Biochemist: Which surface of the target does this binder cover?

Structural biologist: The target is a Flavobacteriaceae M14 peptidase. The 91-residue minibinder covers an arginine-rimmed pocket and a neighbouring loop that presents a phenylalanine. All the structures and outcomes here are computed, with no experiment behind them.

Biochemist: The target sequence is: MKISILLGFLMMTSICGWSQAVSIPTLDSLVLSSFEEGKIHKVWLSLGDDGFANPIQVPVLIAKGSNEGKVLGLTAAIHGNELNGIAIIQKVFESLDITQMKGTIIAVPGLNPLAIANQRREFVDQQDLNRLFPGKENGNRSQQMAFQIGKKIIPLFDYHIDLHTASFGRENTLYGRGDMQDDTLSTMLRILEPDIIVSNKGEASFGEASGLTLRAFAMKKGVKSITLEYGNPQVFQKEMIDRGVVGIQNLLKWLDFVKGETKIPPAKNVCSRSYWLFTKKGGYLEVHVSLNQVVKKRELLATLRNPFGEVVEEYFAPESGIVIGRSTNPVNISGGRIIHLGVLESRP

The starting binder is: SFFTEEQLELLRQARGALRARDGDDVEDAQQQAMEYLKKLQKIMTPEQAEYMRETLKRFSGGKLSSELDFKDPGVSADAVLDMLEQILDSQ

Predicted complex (target, then binder):
């Protein structure tokens, strides 16, 4: 009964004493042709219902330029504790001269609103939403949420950046994930100027019953999609936010959304693979290496001590690489994270 | 035991990679686990491969091809982890 009848009107449930408390419409779908050119639009997109039949909504910003062009998608906070991307999106939109723009930018500064509000990584059912794509229309709560994102949002994009950070108990450098063998994706990653790039095609490693990340799902749908990791969880970091804004502004120039020239920097620290190292025992962990540090095979990475200060375990690099991320948890159980090691690519 | 120490180490490494996966690194973690499983397949006997296939079949809804194939459409990373947990707990 809602909004699909009259675009451009503020349509809340109109009979029930509609006030002027809500000016932003709620939509069940995004029909791009219905949005006026040369404007920035703000809408709520319904992705399902909560337990009281109220819509679960995500915020959507749409910058529809005055001239026809491609669609760039910006998504943030599929994990609710990964917040820098929200501020990056907001500042990018504040900087736009919409009257001089081609194409369309669609941004979702919060894919997981309930997790954001509750200061949690996971969806309300404790599932990691970024493992569940394509989801299931008739699945459980998180499977239905993944399905709705994949149905209502992702197919609109030609290009996509999924903005992340580290999660609780970790810190990251600024790093990107994408297919460096694709000329478009490699150029997008270079323009965004991460400290480290992890090259990954985004293909499923196991059968179709495995869930995909949002990036891998978008790639499967023909979207040019990358992931950027902008630092630390549950904080707004000015330096990471400023780098994200400048990088996206430069990308808009290269994609011909806005006028201007940008240089394509060389790729830095391209890794062919990466993985976390984990503790084998519990204790108090001291990590000895820093973000962006190059380490050699067998280099001491961390020391684990019991509560009395006695060394119970030492952890060494299994191979040479670069430190992408590190644990910030000084108290660990067996299986706690130590560092995220990237293996630098040296092509055959 | 049924598996050699070299085979058990590959199983533990695959389990470790899959236990640790989350949405920030799931693609790399699953790729790493698959690399360990491919190495394991090169050194398994047919009897060991059939044992693993039957175990995997139970966690994959009971419909798999006649050969051990971690890329079978019915195989999920969760099912592979469940298989690895059961195998390693039995050692």
């Amino acid at each position: 009964m809602k909004i699909s009848i009259l675009l451009g009107f503020l349509m809340m449930t109109s009979i029930c004493g509609w006030s002027q408390a809500v000016s932003i419409p709620t939509l069940d779908s995004l029909v791009l042709s219905s949005f006026e050119e040369g404007k920035i639009h703000k809408v709520w997109l319904s992705l399902g219902d909560d337990g009281f039949a109220n819509p679960i909504q995500v915020p959507v910003l749409i910058a529809k330029g005055s001239n026809e062009g491609k669609v760039l998608g910006l998504t943030a906070a599929i994990h609710g504790n990964e917040l820098n991307g929200i501020a990056i999106i907001q500042k990018v939109f504040e900087s736009l001269d919409i009257t001089q723009m081609k194409g369309t930018i669609i941004a979702v500064p919060g894919l997981n609103p309930l997790a954001i509000a509750n200061q949690r990584r996971e969806f309300v059912d404790q599932q990691d939403l970024n493992r569940l794509f394509p989801g299931k229309e008739n699945g459980n709560r998180s499977q239905q949420m993944a399905f709705q994102i994949g149905k209502k949002i992702i197919p609109l994009f030609d290009y996509h950046i999924d903005l992340h950070t580290a999660s609780f108990g970790r810190e990251n450098t600024l790093y990107g994930r994408g297919d460096m063998q694709d000329d478009t994706l490699s150029t997008m990653l270079r323009i965004l100027e991460p400290d480290i790039i992890v090259s990954n095609k985004g293909e499923a490693s196991f059968g179709e019953a495995s869930g995909l990340t949002l990036r891998a799902f978008a790639m499967k749908k023909g979207v040019k999609s990358i992931t950027l990791e902008y630092g630390n969880p549950q904080v707004f970091q000015k330096e990471m936010i400023d780098r994200g804004v400048v990088g996206i502004q430069n990308l808009l120039k290269w994609l011909d959304f806005v006028k201007g020239e940008t240089k394509i920097p060389p790729a830095k620290n391209v890794c062919s693979r990466s993985y976390w190292l984990f503790t084998k025992k519990g204790g108090y962990l001291e990590v000895h290496v820093s973000l962006n540090q190059v380490v050699k095979k067998r280099e001491l990475l961390a020391t684990l001590r019991n509560p009395f200060g006695e060394v119970v375990e030492e952890y060494f690099a299994p191979e040479s690489g670069i430190v992408i991320g590190r644990s910030t948890n000084p108290v660990n159980i067996s299986g706690g994270r130590i560092i995220h090691l990237g293996v630098l690519e040296s092509r055959p | 035991s049924f598996f050699t120490e070299e085979q058990l180490e590959l199983l533990r490494q695959a389990r470790g990679a899959l236990r640790a996966r989350d949405g920030d690194d799931v693609e790399d973690a699953q790729q790493q686990a698959m690399e360990y499983l491919k190495k394991l397949q090169k050194i398994m006997t047919p009897e060991q491969a059939e044992y693993m296939r039957e175990t995997l079949k139970r966690f994959s809804g009971g419909k798999l091809s006649s050969e051990l194939d971690f890329k079978d459409p019915g195989v999920s990373a969760d099912a592979v982890l469940d298989m690895l947990e059961q195998i390693l707990d039995s050692q």

Each variant mutates the best binder so far, the template. Suppose we change proline 73 to glutamine and alanine 77 to valine. Is that an upgrade?

Structural biologist: No, a predicted downgrade. Both positions keep their contacts: 73 with the backbone of target Ala209, and 77 with target Phe206 and Ser210. Elsewhere, binder Asp22 loses a salt bridge to target Arg121, and binder Gly23 loses its hydrogen bonds. Those losses may explain it, but neither mutation can be singled out.

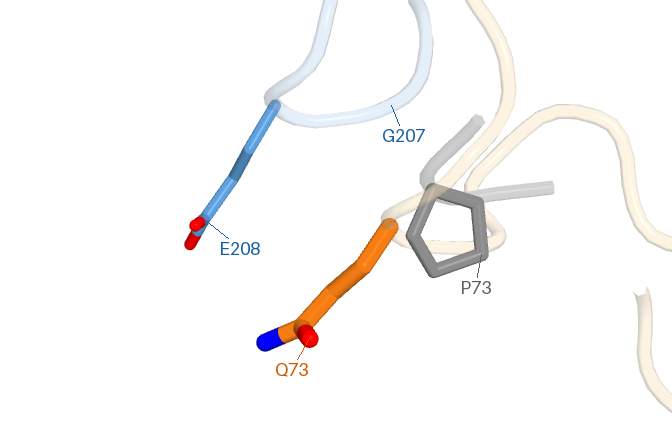
Proline 73 to glutamine, with the old side chain gray, the new one orange, and target Gly207 and Glu208 blue. Here and below, any dashes link polar atoms that lie close in one sampled model; some don't hold up in repeat predictions, and the text doesn't count them.

Biochemist: Choose a label for glutamate 35 to glutamine: beneficial, detrimental or neutral.

Structural biologist: Beneficial in the prediction, so this becomes the template. Neither residue at this second-helix position makes a lasting target contact. Other contacts shift: binder Lys71 gains a hydrogen bond to the backbone of target Ser205, for example, while binder Asp24 loses one to target His79. The benefit seems indirect, and the contacts don't settle its cause.

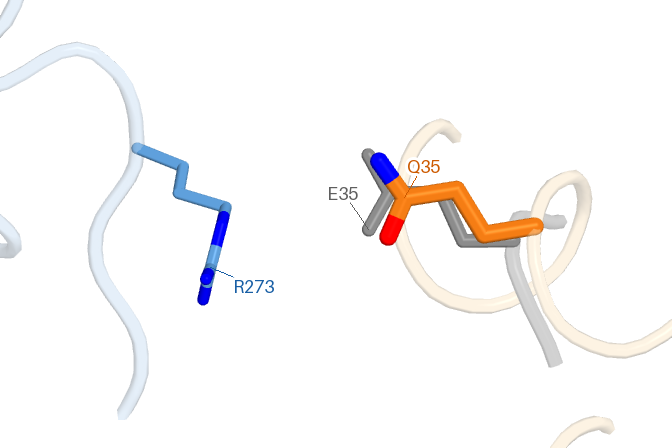
Glutamate 35 to glutamine, with target Arg273.

Biochemist: Does changing aspartate 24 to alanine and glutamine 30 to lysine lose or gain affinity?

Structural biologist: It is predicted to lose a great deal. In the binder's pocket-facing loop, Ala24 keeps a backbone hydrogen bond to target Arg177 but gives up the salt bridge to Arg121. On the second helix, Lys30 still rests against target Phe206, and its hydrogen bond moves from the target backbone at Ser205 to Gly211. Both mutations make the binder more positive, which probably suits this arginine-rich site poorly.

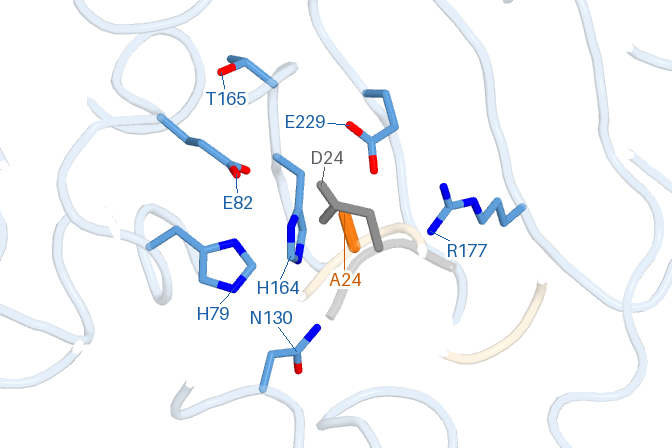
Aspartate 24 to alanine, with target residues including His79, Glu82, Arg177 and Glu229.

Biochemist: How would you classify aspartate 24 to asparagine together with glutamine 31 to glutamate?

Structural biologist: Affinity-reducing, as modelled. Binder Asp24 sits uncomfortably near target Glu82 and Glu229. Neutral asparagine hydrogen-bonds to both, and to His79, but sacrifices the Arg121 salt bridge. Binder Glu31 retains the glutamine's bonds to target Asn200 and Ser205, so the clearer change is at 24.

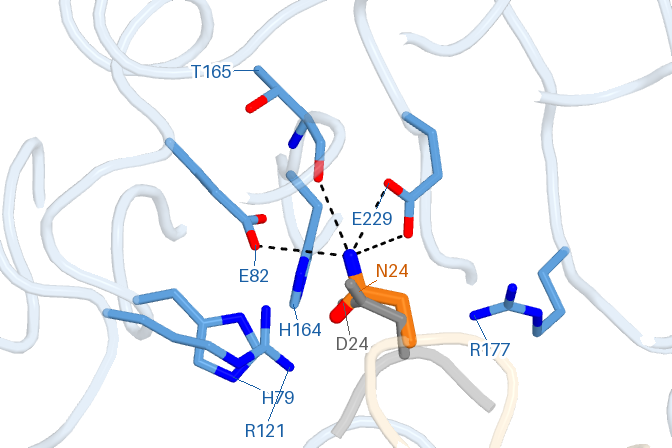
Aspartate 24 to asparagine, with target residues including His79, Glu82, Arg121 and Glu229.

Biochemist: Does aspartate 24 to asparagine alone make a better or a worse binder?

Structural biologist: A worse one, by prediction. Asn24 hydrogen-bonds to target Glu82, Arg121 and the backbone of Thr165, yet these apparently cannot replace the salt bridge. Since the two side chains are nearly the same shape, I infer that the charge is worth having even with acidic neighbours.

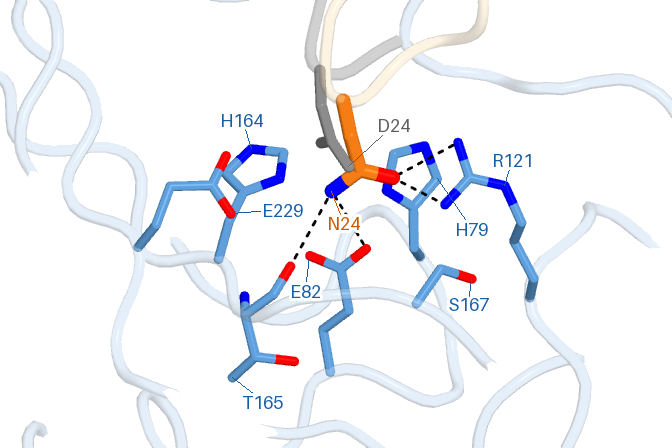
Aspartate 24 to asparagine, with target residues including Glu82, Arg121 and Thr165.

Biochemist: Would glutamine 35 to glutamate plus leucine 64 to alanine be an upgrade?

Structural biologist: No, a computed downgrade. Neither position holds on to the target, before or after. Restoring glutamate undoes the earlier favourable mutation, and binder Lys71 loses its bond to target Ser205. That reversal could be enough, leaving the effect of shortening loop residue 64 unknown.

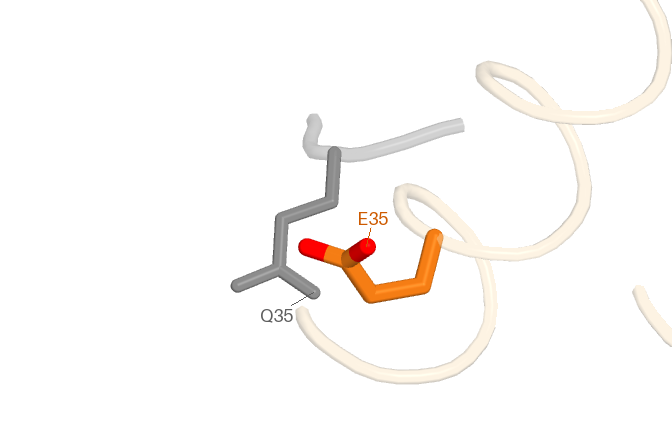
Glutamine 35 to glutamate, with no target residue near enough to draw.

Biochemist: Which label fits aspartate 22 to isoleucine?

Structural biologist: Detrimental, the prediction says. This loop aspartate forms salt bridges with target Arg121, Arg170 and Arg337. Isoleucine offers only a backbone hydrogen bond to Arg337. A hydrocarbon side chain leaves those positive charges without this partner, which likely outweighs any relief from repulsion by target Asp128.

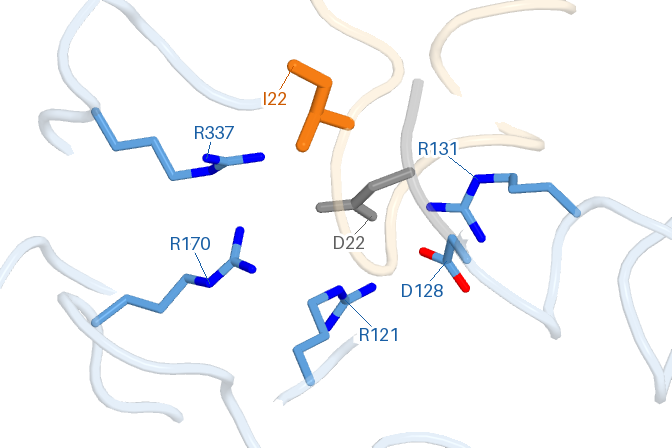
Aspartate 22 to isoleucine, with target Arg121, Asp128, Arg131, Arg170 and Arg337.

Biochemist: Does aspartate 72 to serine gain or lose affinity?

Structural biologist: Neither; predicted affinity is about the same, and the template keeps aspartate. Either residue in this binder loop only grazes target Gly207 and Glu208. With no salt bridge to the target at stake, this charge appears dispensable.

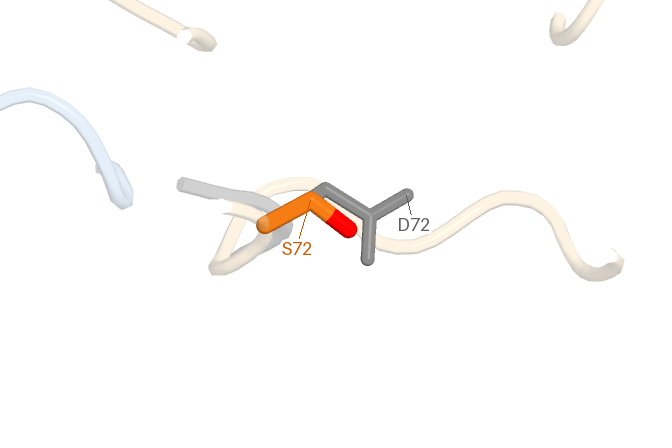
Aspartate 72 to serine, with no target residue within drawing range.

Biochemist: Classify the variant combining arginine 21 to glutamate with aspartate 24 to alanine.

Structural biologist: Affinity-reducing in the model. Binder Arg21 lies close to target Arg131, and glutamate turns that pairing of like charges into a salt bridge. But Ala24 again forfeits the bridge to target Arg121, plausibly the larger effect. Whether Glu21 would help alone remains open.

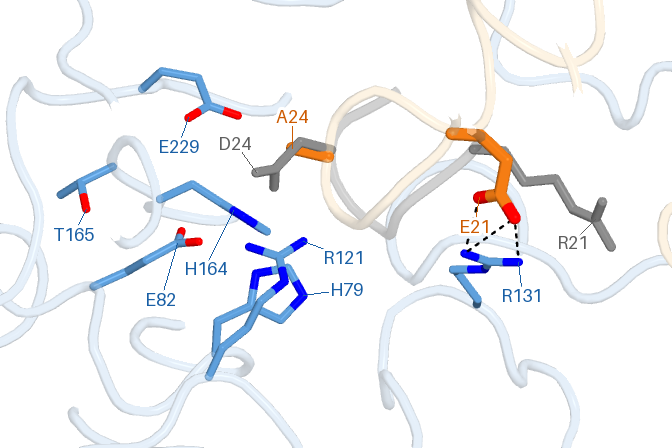
Aspartate 24 to alanine and arginine 21 to glutamate, with target residues including Glu82, Arg121 and Arg131.

Biochemist: Is the binder better or worse with phenylalanine 70 to tyrosine and alanine 77 to asparagine?

Structural biologist: It is predicted to be much worse. Tyr70 preserves the binder loop's packing against target Phe206 and its backbone bond to Gly207. In the fourth helix, however, Asn77 hardly reaches the ring that alanine sat against. A larger, polar residue may fit badly there, although tyrosine's added hydroxyl could also contribute.

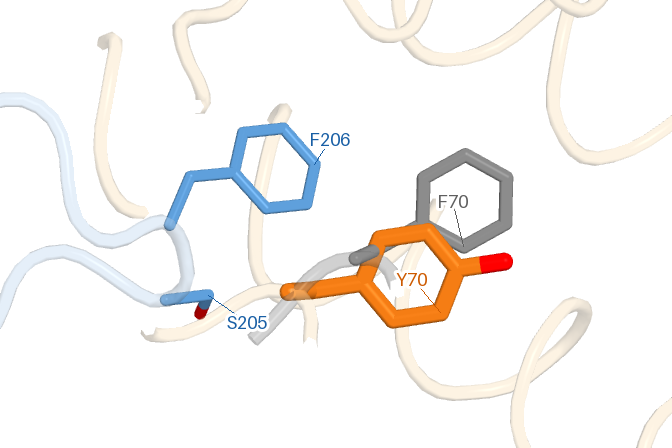
Phenylalanine 70 to tyrosine, with target Ser205 and Phe206.

Biochemist: Suppose we change glycine 23 to leucine. Is that an upgrade for binding?

Structural biologist: No, the model makes it a downgrade. The glycine backbone hydrogen-bonds to target Asp128 and Asn130. Leucine loses those bonds and merely brushes target Arg121 and Arg131. Glycine's small size and flexibility probably let this loop settle close to the target.

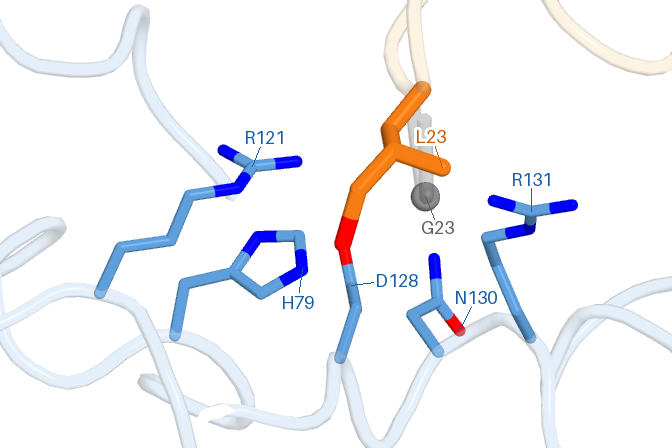
Glycine 23 to leucine, with target His79, Arg121, Asp128, Asn130 and Arg131.

Biochemist: Is valine 26 to isoleucine with valine 75 to phenylalanine beneficial, detrimental or neutral?

Structural biologist: Strongly detrimental, as computed. In the second helix, Ile26 stays against target Arg131 but loses contact with Thr213. In the loop, Phe75 loses valine's backbone hydrogen bonds to target Gly207 and Glu208 and only skims that surface. Extra bulk may disturb the fit at either position or both.

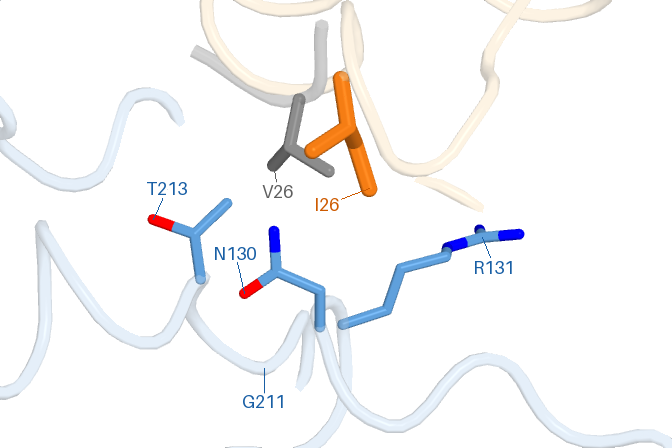
Valine 26 to isoleucine, with target Asn130, Arg131, Gly211 and Thr213.

Biochemist: Does alanine 20 to histidine with glutamine 30 to glutamate lose or gain affinity?

Structural biologist: It gains predicted affinity, and both mutations enter the template. Loop residue His20 keeps alanine's contact with target Phe278, reaches Gly335 and makes a backbone hydrogen bond to Arg337. Binder Glu30 still lies against target Phe206, though the hydrogen bond to Ser205 goes. Broader packing and extra negative charge could each help; this variant can't separate them.

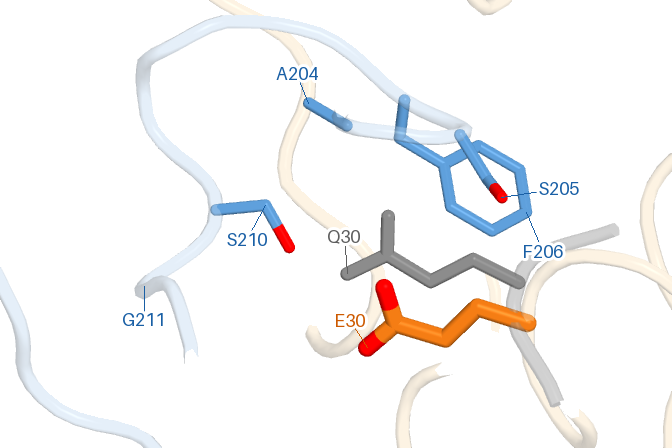
Glutamine 30 to glutamate, with target Ala204, Ser205, Phe206, Ser210 and Gly211.

Biochemist: Then classify glutamate 30 to glutamine, with His20 retained.

Structural biologist: Affinity-reducing by prediction, so glutamate does contribute in this background. Both side chains contact target Phe206, so local packing doesn't explain the difference. Binder Glu27 loses a salt bridge to target Arg177, suggesting an indirect or electrostatic effect.

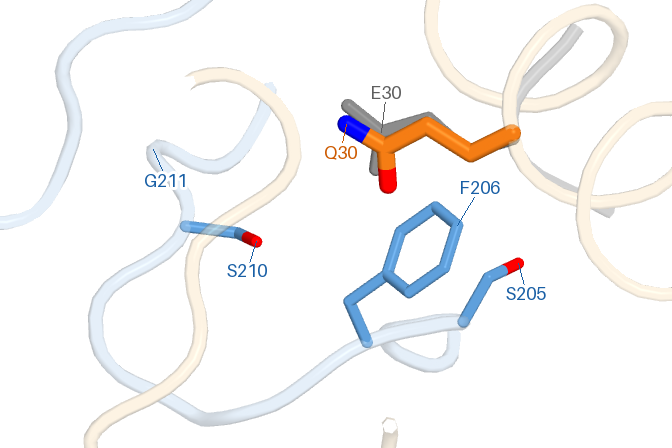
Glutamate 30 to glutamine, with target Ser205, Phe206, Ser210 and Gly211.

Biochemist: Do leucine 18 to phenylalanine and aspartate 78 to serine make a better or a worse binder?

Structural biologist: A far worse one in the model. From the first helix, Phe18 makes fuller contact with target Phe206 than leucine does. However, Ser78 in the fourth helix loses the salt bridge to target Arg131, and binder His20 lets go of target Gly335 and Arg337. The missing charge is a plausible cause, but the larger ring could also displace the nearby binder loop.

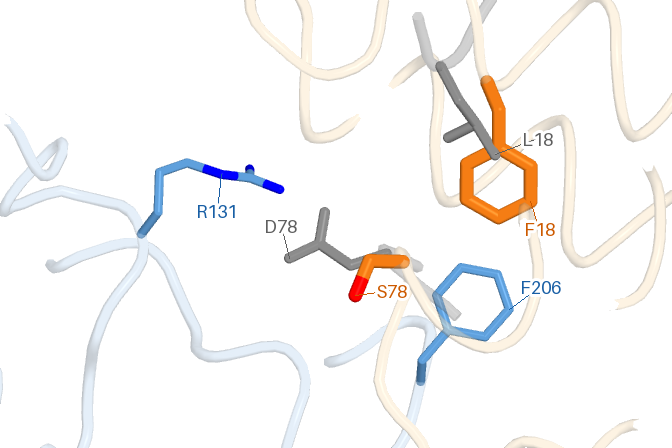
Leucine 18 to phenylalanine and aspartate 78 to serine, with target Arg131 and Phe206.

Biochemist: Which design comes out best overall?

Structural biologist: The one carrying alanine 20 to histidine, glutamine 30 to glutamate and glutamate 35 to glutamine. Its predicted binding is far better than the starting binder's, and its interface is modelled with confidence.

Its sequence is: SFFTEEQLELLRQARGALRHRDGDDVEDAEQQAMQYLKKLQKIMTPEQAEYMRETLKRFSGGKLSSELDFKDPGVSADAVLDMLEQILDSQ

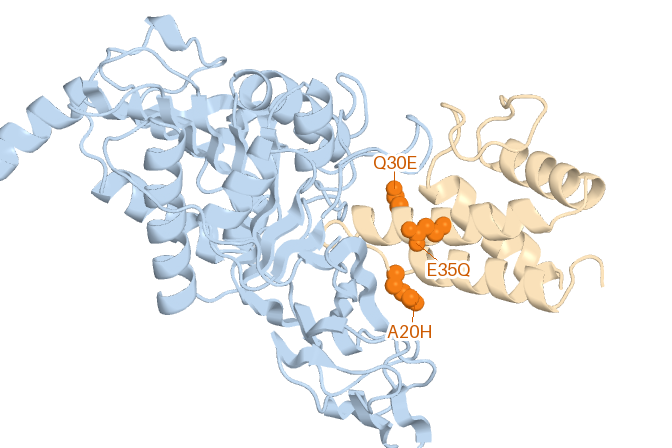
The final complex, with the target pale blue, the binder pale orange and the side chains that differ from the start as orange spheres.

Biochemist: So what does this target want from a binder?

Structural biologist: The predictions favor acidic side chains facing its arginines. Binder Asp22 and Asp24 have the clearest support, with Asp25, Glu27, Asp28 and Asp78 supplying further salt bridges. They also favor a snug seat for target Phe206, formed by the binder's nonpolar Met34, Leu37, Phe70, Ala77 and Val80, alongside Glu30. Glycine suits binder position 23, histidine is accommodated at 20, and glutamine is preferred to glutamate at 35 despite making no stable contact.

They argue against neutralizing binder positions 22, 24 or 30, or crowding 23. More tentatively, because those mutations come in pairs, they discourage removing the charge at 78 or putting larger side chains at 26, 75 and 77.